Q: What chemical problem does this site pose?

A: The target, a LexA family protein from Erysipelotrichales, offers hydrophobic strands bordered by loops rich in acids and amides. A binder has to cover the greasy part while giving nearby polar groups a partner or access to water. Structures and outcomes here are all computed, not measured.

Q: The binder is a nanobody, and both chains are numbered sequentially, without an antibody scheme.

Target sequence: MPTSYKEYFANYAKGDSMIGAGINDGDLLVFEKTNVLDNGSIGAFCVDNEEAVCKRIRKSEQGLIMLLPANEKYDPIIVDVENTCFRIVGKLALVISKR

Starting design: QVQLQESGGGLVQAGGSLRLSCAASGRTFSIFYMGWFRQAPGKEREFVAAIILRSGKTYDADSVKGRFAISRDNAKNTVYLQMNSLKPEDTAVYYCAASGRKILSVNSERYSYWGQGTQVTVSS

Predicted structure:
């Protein structure tokens, strides 16, 4: 069996927090299922068991997880995994826009 | 149910240093992180820095990174803001704030408890 099988899921973008990354409200987002993501990648994340959000991930020097919007109107979500449940759910693979 | 009291503000020359203190009292077991905001005349309240009380991890605004350091003394229920290399642009009323939310935020609306503020004035 090949070890390169990949699983995907899709969800619709809600809101405009990622408009600077070319993601608009109502776009269909296709994510590769994974719990590992490179620093600076766009992915889907669950924080404190709430609905998954689409953001860009970065780690601070002190090890905080920062989930960054691509829109200056919105604040980063700043997570300390010692205090808050945090899961990487997927890596953004494709954006399908309806224009 | 949580009271915050700032101290340590004042007048300082550019390039100088100042340390602010914020003592928390009341039901302090209910707060998860504390932080500092500042507001200059005619400007919106601005996030400065925050600290997660349990882990001691900190997050600083870019405008103060490398010059200001937030720290804590949990035995005294107190946080500090060490301000170095002060500039006239740092002139503002500085507010201590606390939150019972688990996720650290730069948004003032996420903080439930506020001090009265302490004036910091940096002269050239």
């Amino acid at each position: 069996m090949p070890t390169s099988y990949k699983e995907y899921f899709a969800n619709y973008a809600k809101g405009d927090s990622m408009i600077g990354a070319g993601i608009n409200d109502g776009d269909l987002l296709v994510f590769e299922k994974t719990n590992v993501l490179d620093n600076g990648s766009i992915g889907a994340f669950c924080v404190d068991n709430e609905e998954a959000v689409c953001k860009r991930i970065r780690k601070s020097e002190q090890g905080l997880i920062m989930l960054l919007p691509a829109n200056e109107k919105y604040d980063p979500i700043i997570v300390d995994v010692e205090n808050t449940c945090f899961r990487i759910v997927g890596k953004l693979a494709l954006v399908i826009s309806k224009r | 149910q949580v009271q915050l009291q700032e101290s340590g503000g004042g007048l300082v020359q550019a390039g100088g240093s100042l340390r602010l203190s914020c003592a928390a009292s009341g039901r302090t077991f209910s707060i998860f992180y504390m932080g500092w905001f500042r507001q200059a005349p005619g400007k919106e309240r601005e996030f400065v820095a925050a600290i997660i009380l349990r882990s001691g991890k900190t997050y600083d605004a870019d405008s103060v990174k490398g010059r200001f350091a937030i720290s804590r003394d949990n035995a005294k229920n107190t946080v500090y803001l060490q301000m170095n290399s002060l500039k006239p642009e740092d002139t503002a009323v500085y507010y201590c704030a606390a939150s019972g939310r688990k996720i650290l935020s730069v948004n003032s609306e996420r903080y439930s408890y506020w001090g009265q503020g302490t004036q910091v004035t940096v002269s050239s």

Each round changes the reference, the leading design at that point. Evaluate the first swaps, serine 55 to glutamine, threonine 58 to tyrosine and leucine 104 to methionine: better binder, worse binder, or equivalent?

A: A far worse binder, as predicted. In CDR2, Ser55 hydrogen-bonds to target Asp80 and Thr58 to target Gln62, while Leu104 in CDR3 pairs backbones with target Ile78. The variant has no reliable placement, so no single swap can be blamed. The starting design remains the reference.

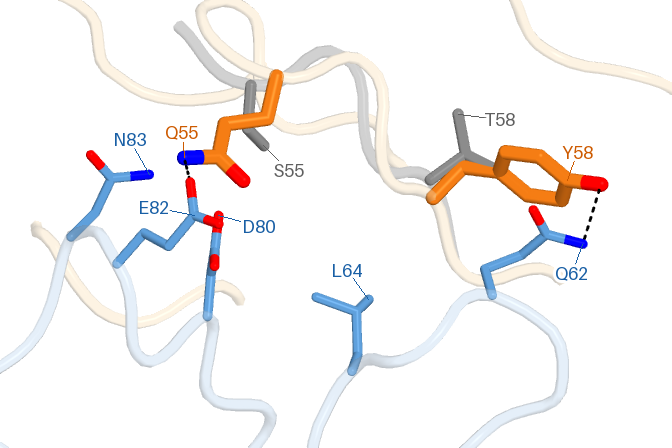
Serine 55 to glutamine and threonine 58 to tyrosine near target Gln62 and Asp80, with old side chains gray, new ones orange and target residues blue. Each close-up shows one of several predicted models, with close polar atoms joined by dashes; a bond that most other predictions lack is treated as absent in the text.

Q: Say what isoleucine 103 to threonine does to the interaction.

A: It tightens the predicted interaction. This CDR3 side chain trades target Val47 for Ile77, and binder Arg54 gains contact with target Asn83. Threonine is branched like isoleucine but smaller and more polar, which may suit the edge of a hydrophobic patch. This becomes the reference.

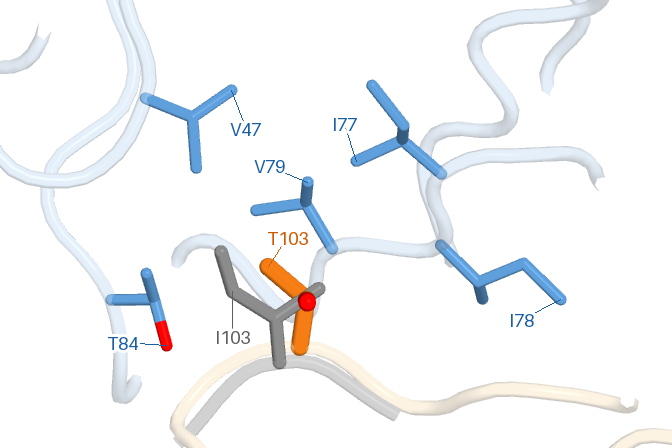
Isoleucine 103 to threonine near target Val47 and Ile77.

Q: Could glycine 56 to threonine with tyrosine 59 to arginine give a tighter hold?

A: No, a much looser hold is expected. In CDR2, Gly56 has no lasting target contact, while Tyr59 lies against target Met66 and Ile78. No dependable complex emerges. Putting charge on that greasy surface could be costly, as could losing glycine's flexibility. Neither swap is kept.

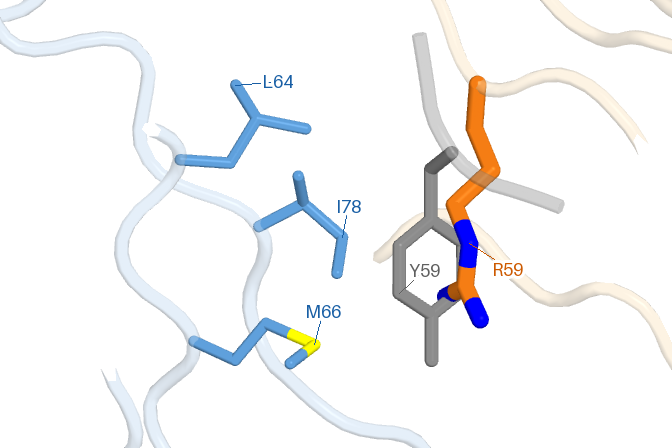
Tyrosine 59 to arginine near target Met66 and Ile78.

Q: How's binding affected by arginine 54 to serine, threonine 103 to glutamate and asparagine 107 to aspartate?

A: Very negatively, in the prediction. The original residues meet target Asn83, Ile77 and Asp75 respectively, the last through a hydrogen bond. The variant's position is uncertain, but removing a positive charge and adding two negative ones plausibly clashes with an acidic site. The reference stands.

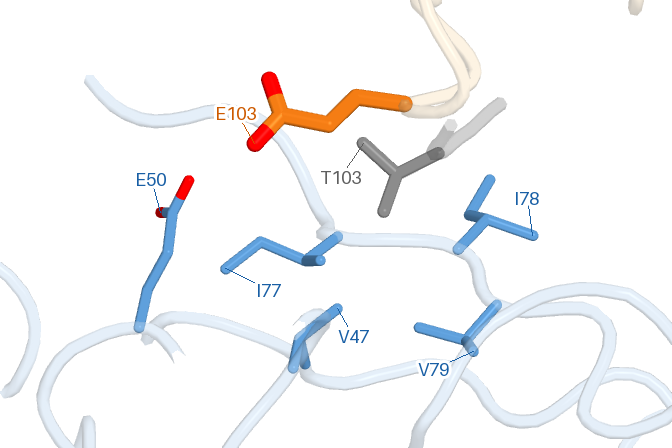
Threonine 103 to glutamate, overlaid on the reference pose, near target Val47, Glu50 and Ile77.

Q: Should lysine 57 to tyrosine be considered a gain-of-binding variant?

A: No, it is predicted to lose binding heavily, and is dropped. Lys57 in CDR2 rests against target Leu64 and Asp80 and forms salt bridges with Asp80 and Glu82. Tyrosine cannot supply the charge, which probably explains why no convincing complex forms.

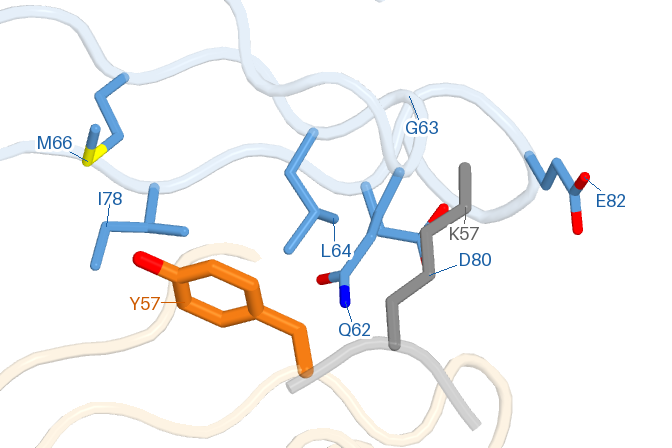
Lysine 57 to tyrosine near target Leu64, Asp80 and Glu82.

Q: Evaluate threonine 58 to valine, tyrosine 59 to asparagine and valine 106 to leucine.

A: A much worse binder by prediction, so the reference stays. Valine lacks the hydroxyl that Thr58 offers target Gln62, asparagine offers less cover for Met66 and Ile78, and leucine enlarges the CDR3 residue touching Asp75. Without a trustworthy structure, their shares of the loss are unknown.

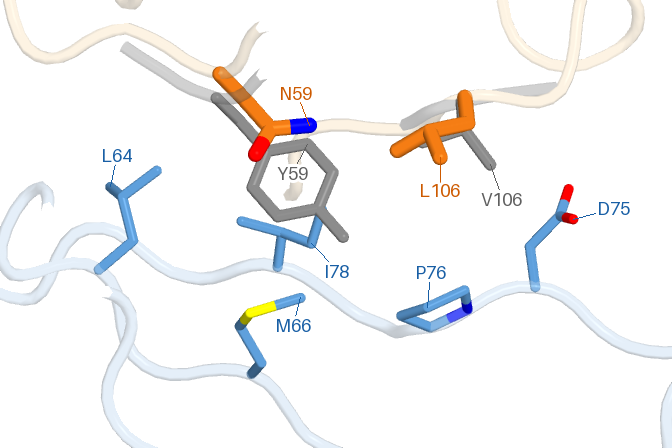
Tyrosine 59 to asparagine and valine 106 to leucine near target Met66, Asp75 and Ile78.

Q: Say what lysine 57 to isoleucine, tyrosine 59 to aspartate and leucine 104 to serine do together.

A: They greatly loosen the modelled interaction and leave no settled pose. The charge facing target Asp80 and Glu82 disappears, and both side chains covering target Ile78 become small and polar. That likely weakens electrostatic and hydrophobic contact at once. None carries forward.

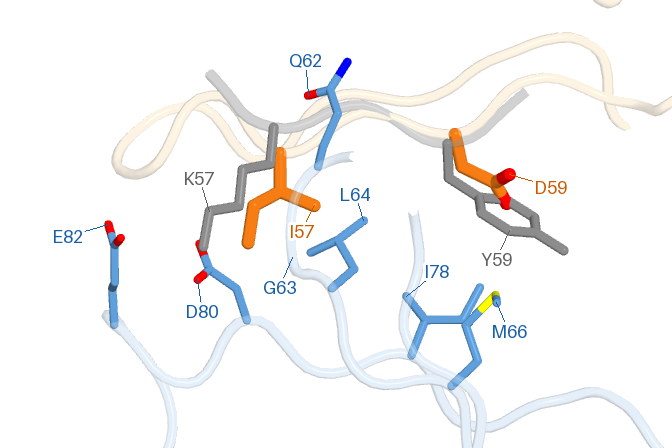
Lysine 57 to isoleucine and tyrosine 59 to aspartate, overlaid on the reference pose, near target Ile78, Asp80 and Glu82.

Q: Could isoleucine 52 to valine, threonine 58 to phenylalanine and leucine 104 to methionine tighten the hold?

A: Yes, a tighter hold is predicted, and all three enter the reference. Val52 in CDR2 keeps target Asp80 and adds Asn83. Phe58 leans against target Gln62 in place of hydrogen bonds, and Met104 preserves both packing and backbone pairing with Ile78. Binder Tyr33 gains a hydrogen bond to target Asn83 as binder Phe32 and Arg54 draw back from it. The credit belongs to the set, though methionine evidently can be accommodated despite the first round.

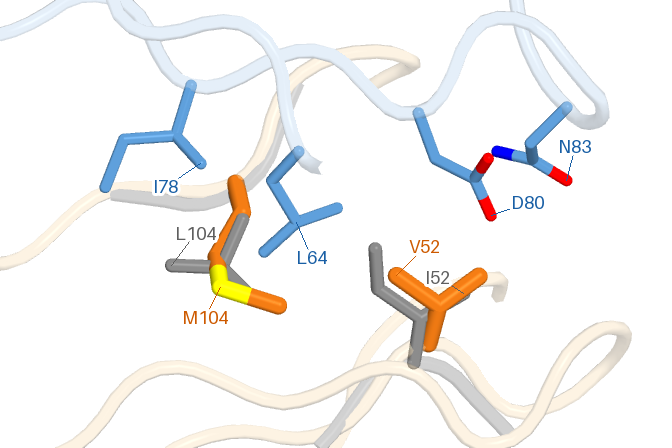
Isoleucine 52 to valine and leucine 104 to methionine near target Ile78, Asp80 and Asn83.

Q: How's binding affected by phenylalanine 32 to serine and arginine 54 to proline?

A: Positively, as computed, and both join the reference. The old side chains only graze target Asn83. Pro54 now nestles against it, while Ser32 in CDR1 makes no persistent contact. Binder Tyr33 loses its hydrogen bond, and Lys57 stops packing against target Asp80 but keeps its salt bridges. Proline may steady CDR2, although neither swap is tested alone.

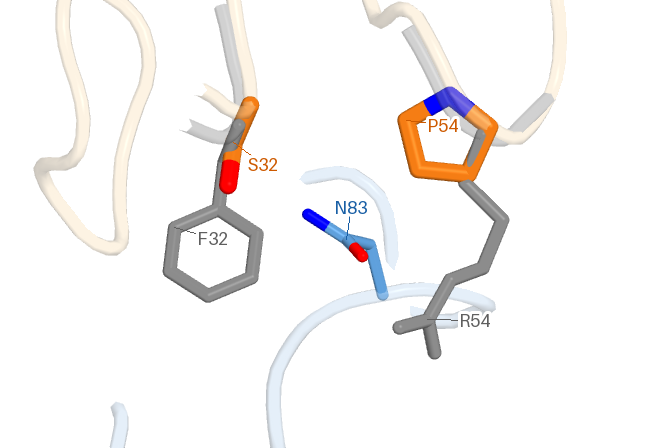
Arginine 54 to proline and phenylalanine 32 to serine near target Asn83.

Q: Should lysine 57 to tyrosine, phenylalanine 58 to tyrosine and tyrosine 59 to phenylalanine count as a gain of binding?

A: No, predicted binding falls steeply, with no credible pose, and the set is discarded. Two swaps merely add or remove a hydroxyl on the rings facing target Gln62, Met66 and Ile78. Losing the lysine's salt bridges could be explanation enough, given that swap's earlier result alone.

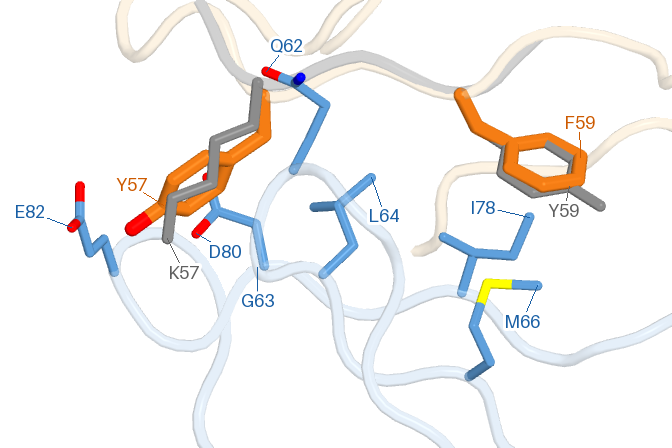
Lysine 57 to tyrosine and tyrosine 59 to phenylalanine, overlaid on the reference pose, near target Met66, Ile78, Asp80 and Glu82.

Q: Evaluate lysine 57 to phenylalanine alone.

A: A far worse predicted binder, with no clear placement. A ring could in principle cover target Leu64, but it cannot pair with Asp80 and Glu82. Both aromatics now point to the value of charge here. Lys57 stays.

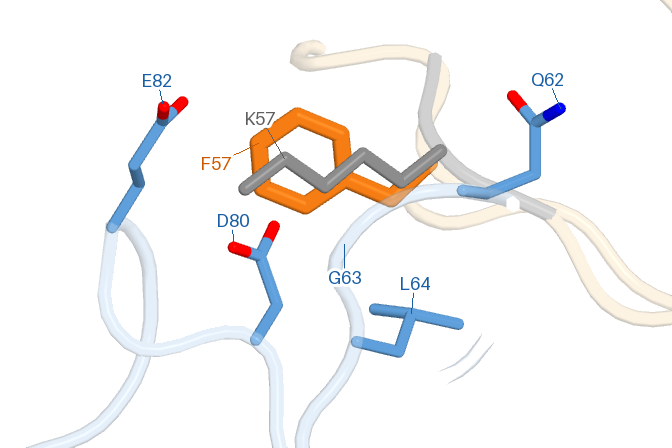
Lysine 57 to phenylalanine, overlaid on the reference pose, near target Leu64, Asp80 and Glu82.

Q: Say what phenylalanine 58 to serine with tyrosine 59 to proline does.

A: It loosens the predicted interaction, though less drastically. Ser58 replaces ring contact with a backbone hydrogen bond to target Gln62. Pro59 keeps Ile78 but exchanges Met66 for Leu64. Binder Asp60 meets target Ser60 and approaches target Glu61, so repulsion may compound the loss of two rings. The reference is unchanged.

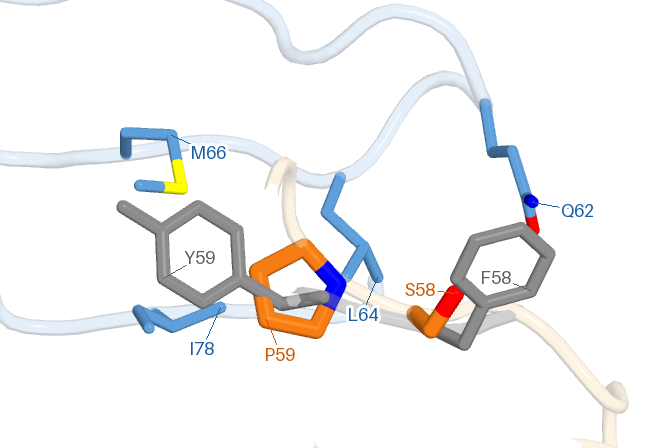
Tyrosine 59 to proline and phenylalanine 58 to serine near target Gln62, Leu64, Met66 and Ile78.

Q: Could lysine 57 to histidine, phenylalanine 58 to leucine and threonine 103 to serine tighten the hold?

A: No, the modelled hold is much looser and the placement unresolved. Histidine is short and mostly neutral, probably a poor partner for target Asp80 and Glu82. The other swaps shrink the side chains meeting target Gln62 and Ile77, at unknown cost. All are set aside.

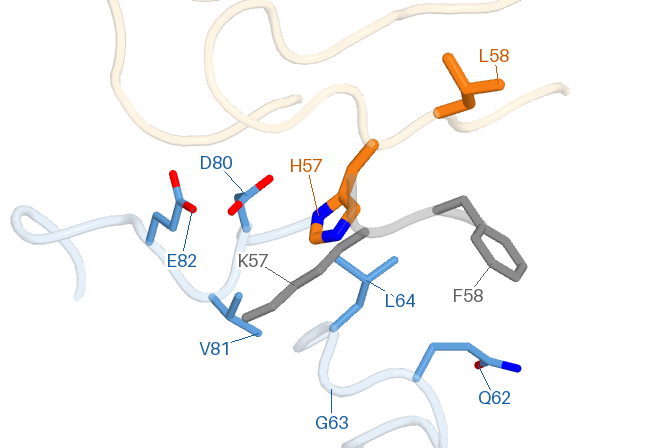
Lysine 57 to histidine and phenylalanine 58 to leucine near target Gln62, Asp80 and Glu82.

Q: How's binding affected by valine 52 to tyrosine and lysine 102 to glutamine?

A: Very negatively, by prediction, so neither is adopted. Val52 sits against target Asp80. Lys102 in CDR3 has a salt bridge to target Asp48 and a backbone hydrogen bond to Thr84. No firm pose results; crowding by tyrosine and loss of the charge are both plausible causes.

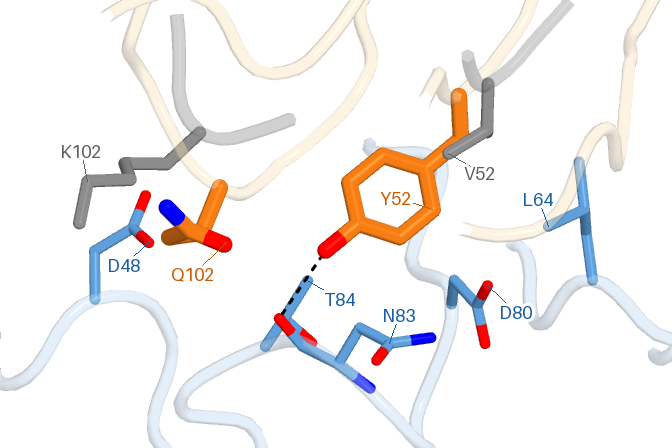
Valine 52 to tyrosine and lysine 102 to glutamine near target Asp48, Asp80 and Thr84.

Q: Should tyrosine 33 to asparagine with valine 52 to leucine be considered a gain-of-binding variant?

A: No, a large loss is predicted, without a reliable complex, and the reference holds. Tyr33 in CDR1 has no consistent target contact by now, and leucine only modestly enlarges the residue beside target Asp80. The contacts do not explain this result.

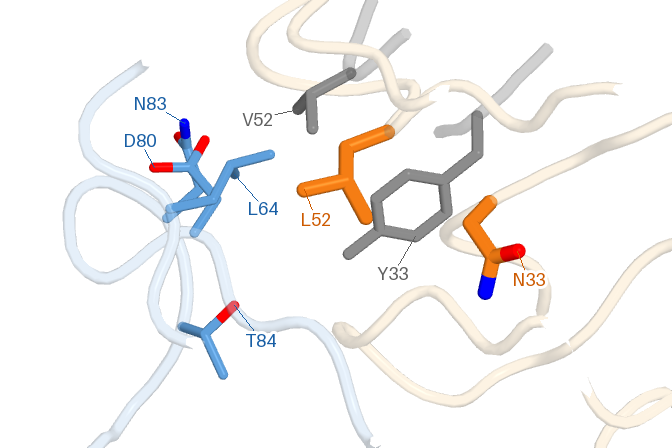
Valine 52 to leucine and tyrosine 33 to asparagine near target Asp80 and Asn83.

Q: Evaluate lysine 57 to asparagine, phenylalanine 58 to tryptophan and valine 106 to glutamate.

A: A far worse binder in the prediction, and not retained. Asn57 touches and hydrogen-bonds to target Asp80, but the salt bridges and Leu64 contact vanish. Trp58 still meets target Gln62. Glu106 leaves target Asp75, perhaps repelled, and only brushes Ile78, while binder Asn107 settles against Asp75. A neutral hydrogen bond seems a poor substitute for the lysine, though the other swaps may contribute.

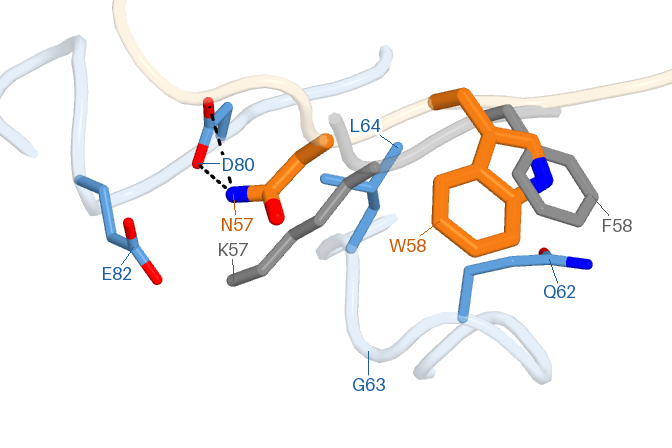
Lysine 57 to asparagine and phenylalanine 58 to tryptophan near target Gln62, Asp80 and Glu82.

Q: Say what phenylalanine 58 to threonine with threonine 103 to isoleucine does.

A: It sharply loosens the predicted interaction, so neither is kept. Both starting residues recover their old contacts: Thr58 hydrogen-bonds to target Gln62, and Ile103 shifts from Ile77 to Val47. Binder Lys57 packs against target Asp80 again, while Lys102 loses its packing with Asp48. The result agrees with the earlier preference for Thr103, but does not isolate Phe58.

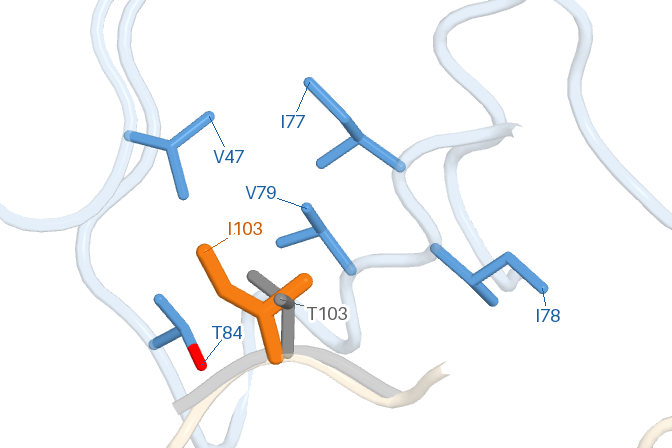
Threonine 103 to isoleucine near target Val47 and Ile77.

Q: Which design comes out best?

A: The one from round nine, carrying Ser32, Val52, Pro54, Phe58, Thr103 and Met104. Its modelled interface is confident, and it is predicted to bind far better than the start.

Final design: QVQLQESGGGLVQAGGSLRLSCAASGRTFSISYMGWFRQAPGKEREFVAAIVLPSGKFYDADSVKGRFAISRDNAKNTVYLQMNSLKPEDTAVYYCAASGRKTMSVNSERYSYWGQGTQVTVSS

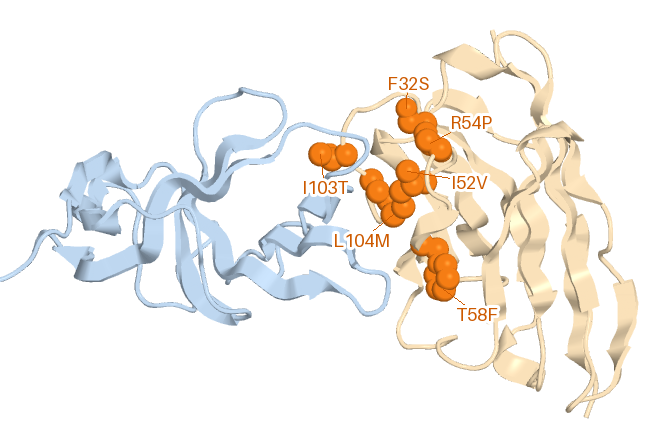
The whole final complex, with the target pale blue, the binder pale orange and side chains that differ from the start as orange spheres.

Q: What does this target want from a binder?

A: The predictions favor CDR2 and CDR3 covering the hydrophobic strands, with positive charges facing the neighboring acids. The clearest case is binder Lys57, spanning target Leu64, Asp80 and Glu82. Lys102 pairs similarly with target Asp48, though it is never changed alone. At binder position 103, threonine against target Ile77 is preferred to isoleucine.

The other preferences rest on grouped swaps. Binder Tyr59 and Met104 supply hydrophobic cover for target Leu64, Met66 and Ile78, with backbone pairing at Ile78. Phe58 offers a ring to target Gln62. Compact Val52, Pro54 and Val106 fit against target Asp80, Asn83 and Asp75, while Ser55 and Asn107 provide hydrogen bonds to Asp80 and Asp75.

The predictions argue most firmly against replacing Lys57 with a neutral residue. More tentatively, they discourage adding acids to CDR3, putting small or charged residues at position 59, and adding bulk at position 52.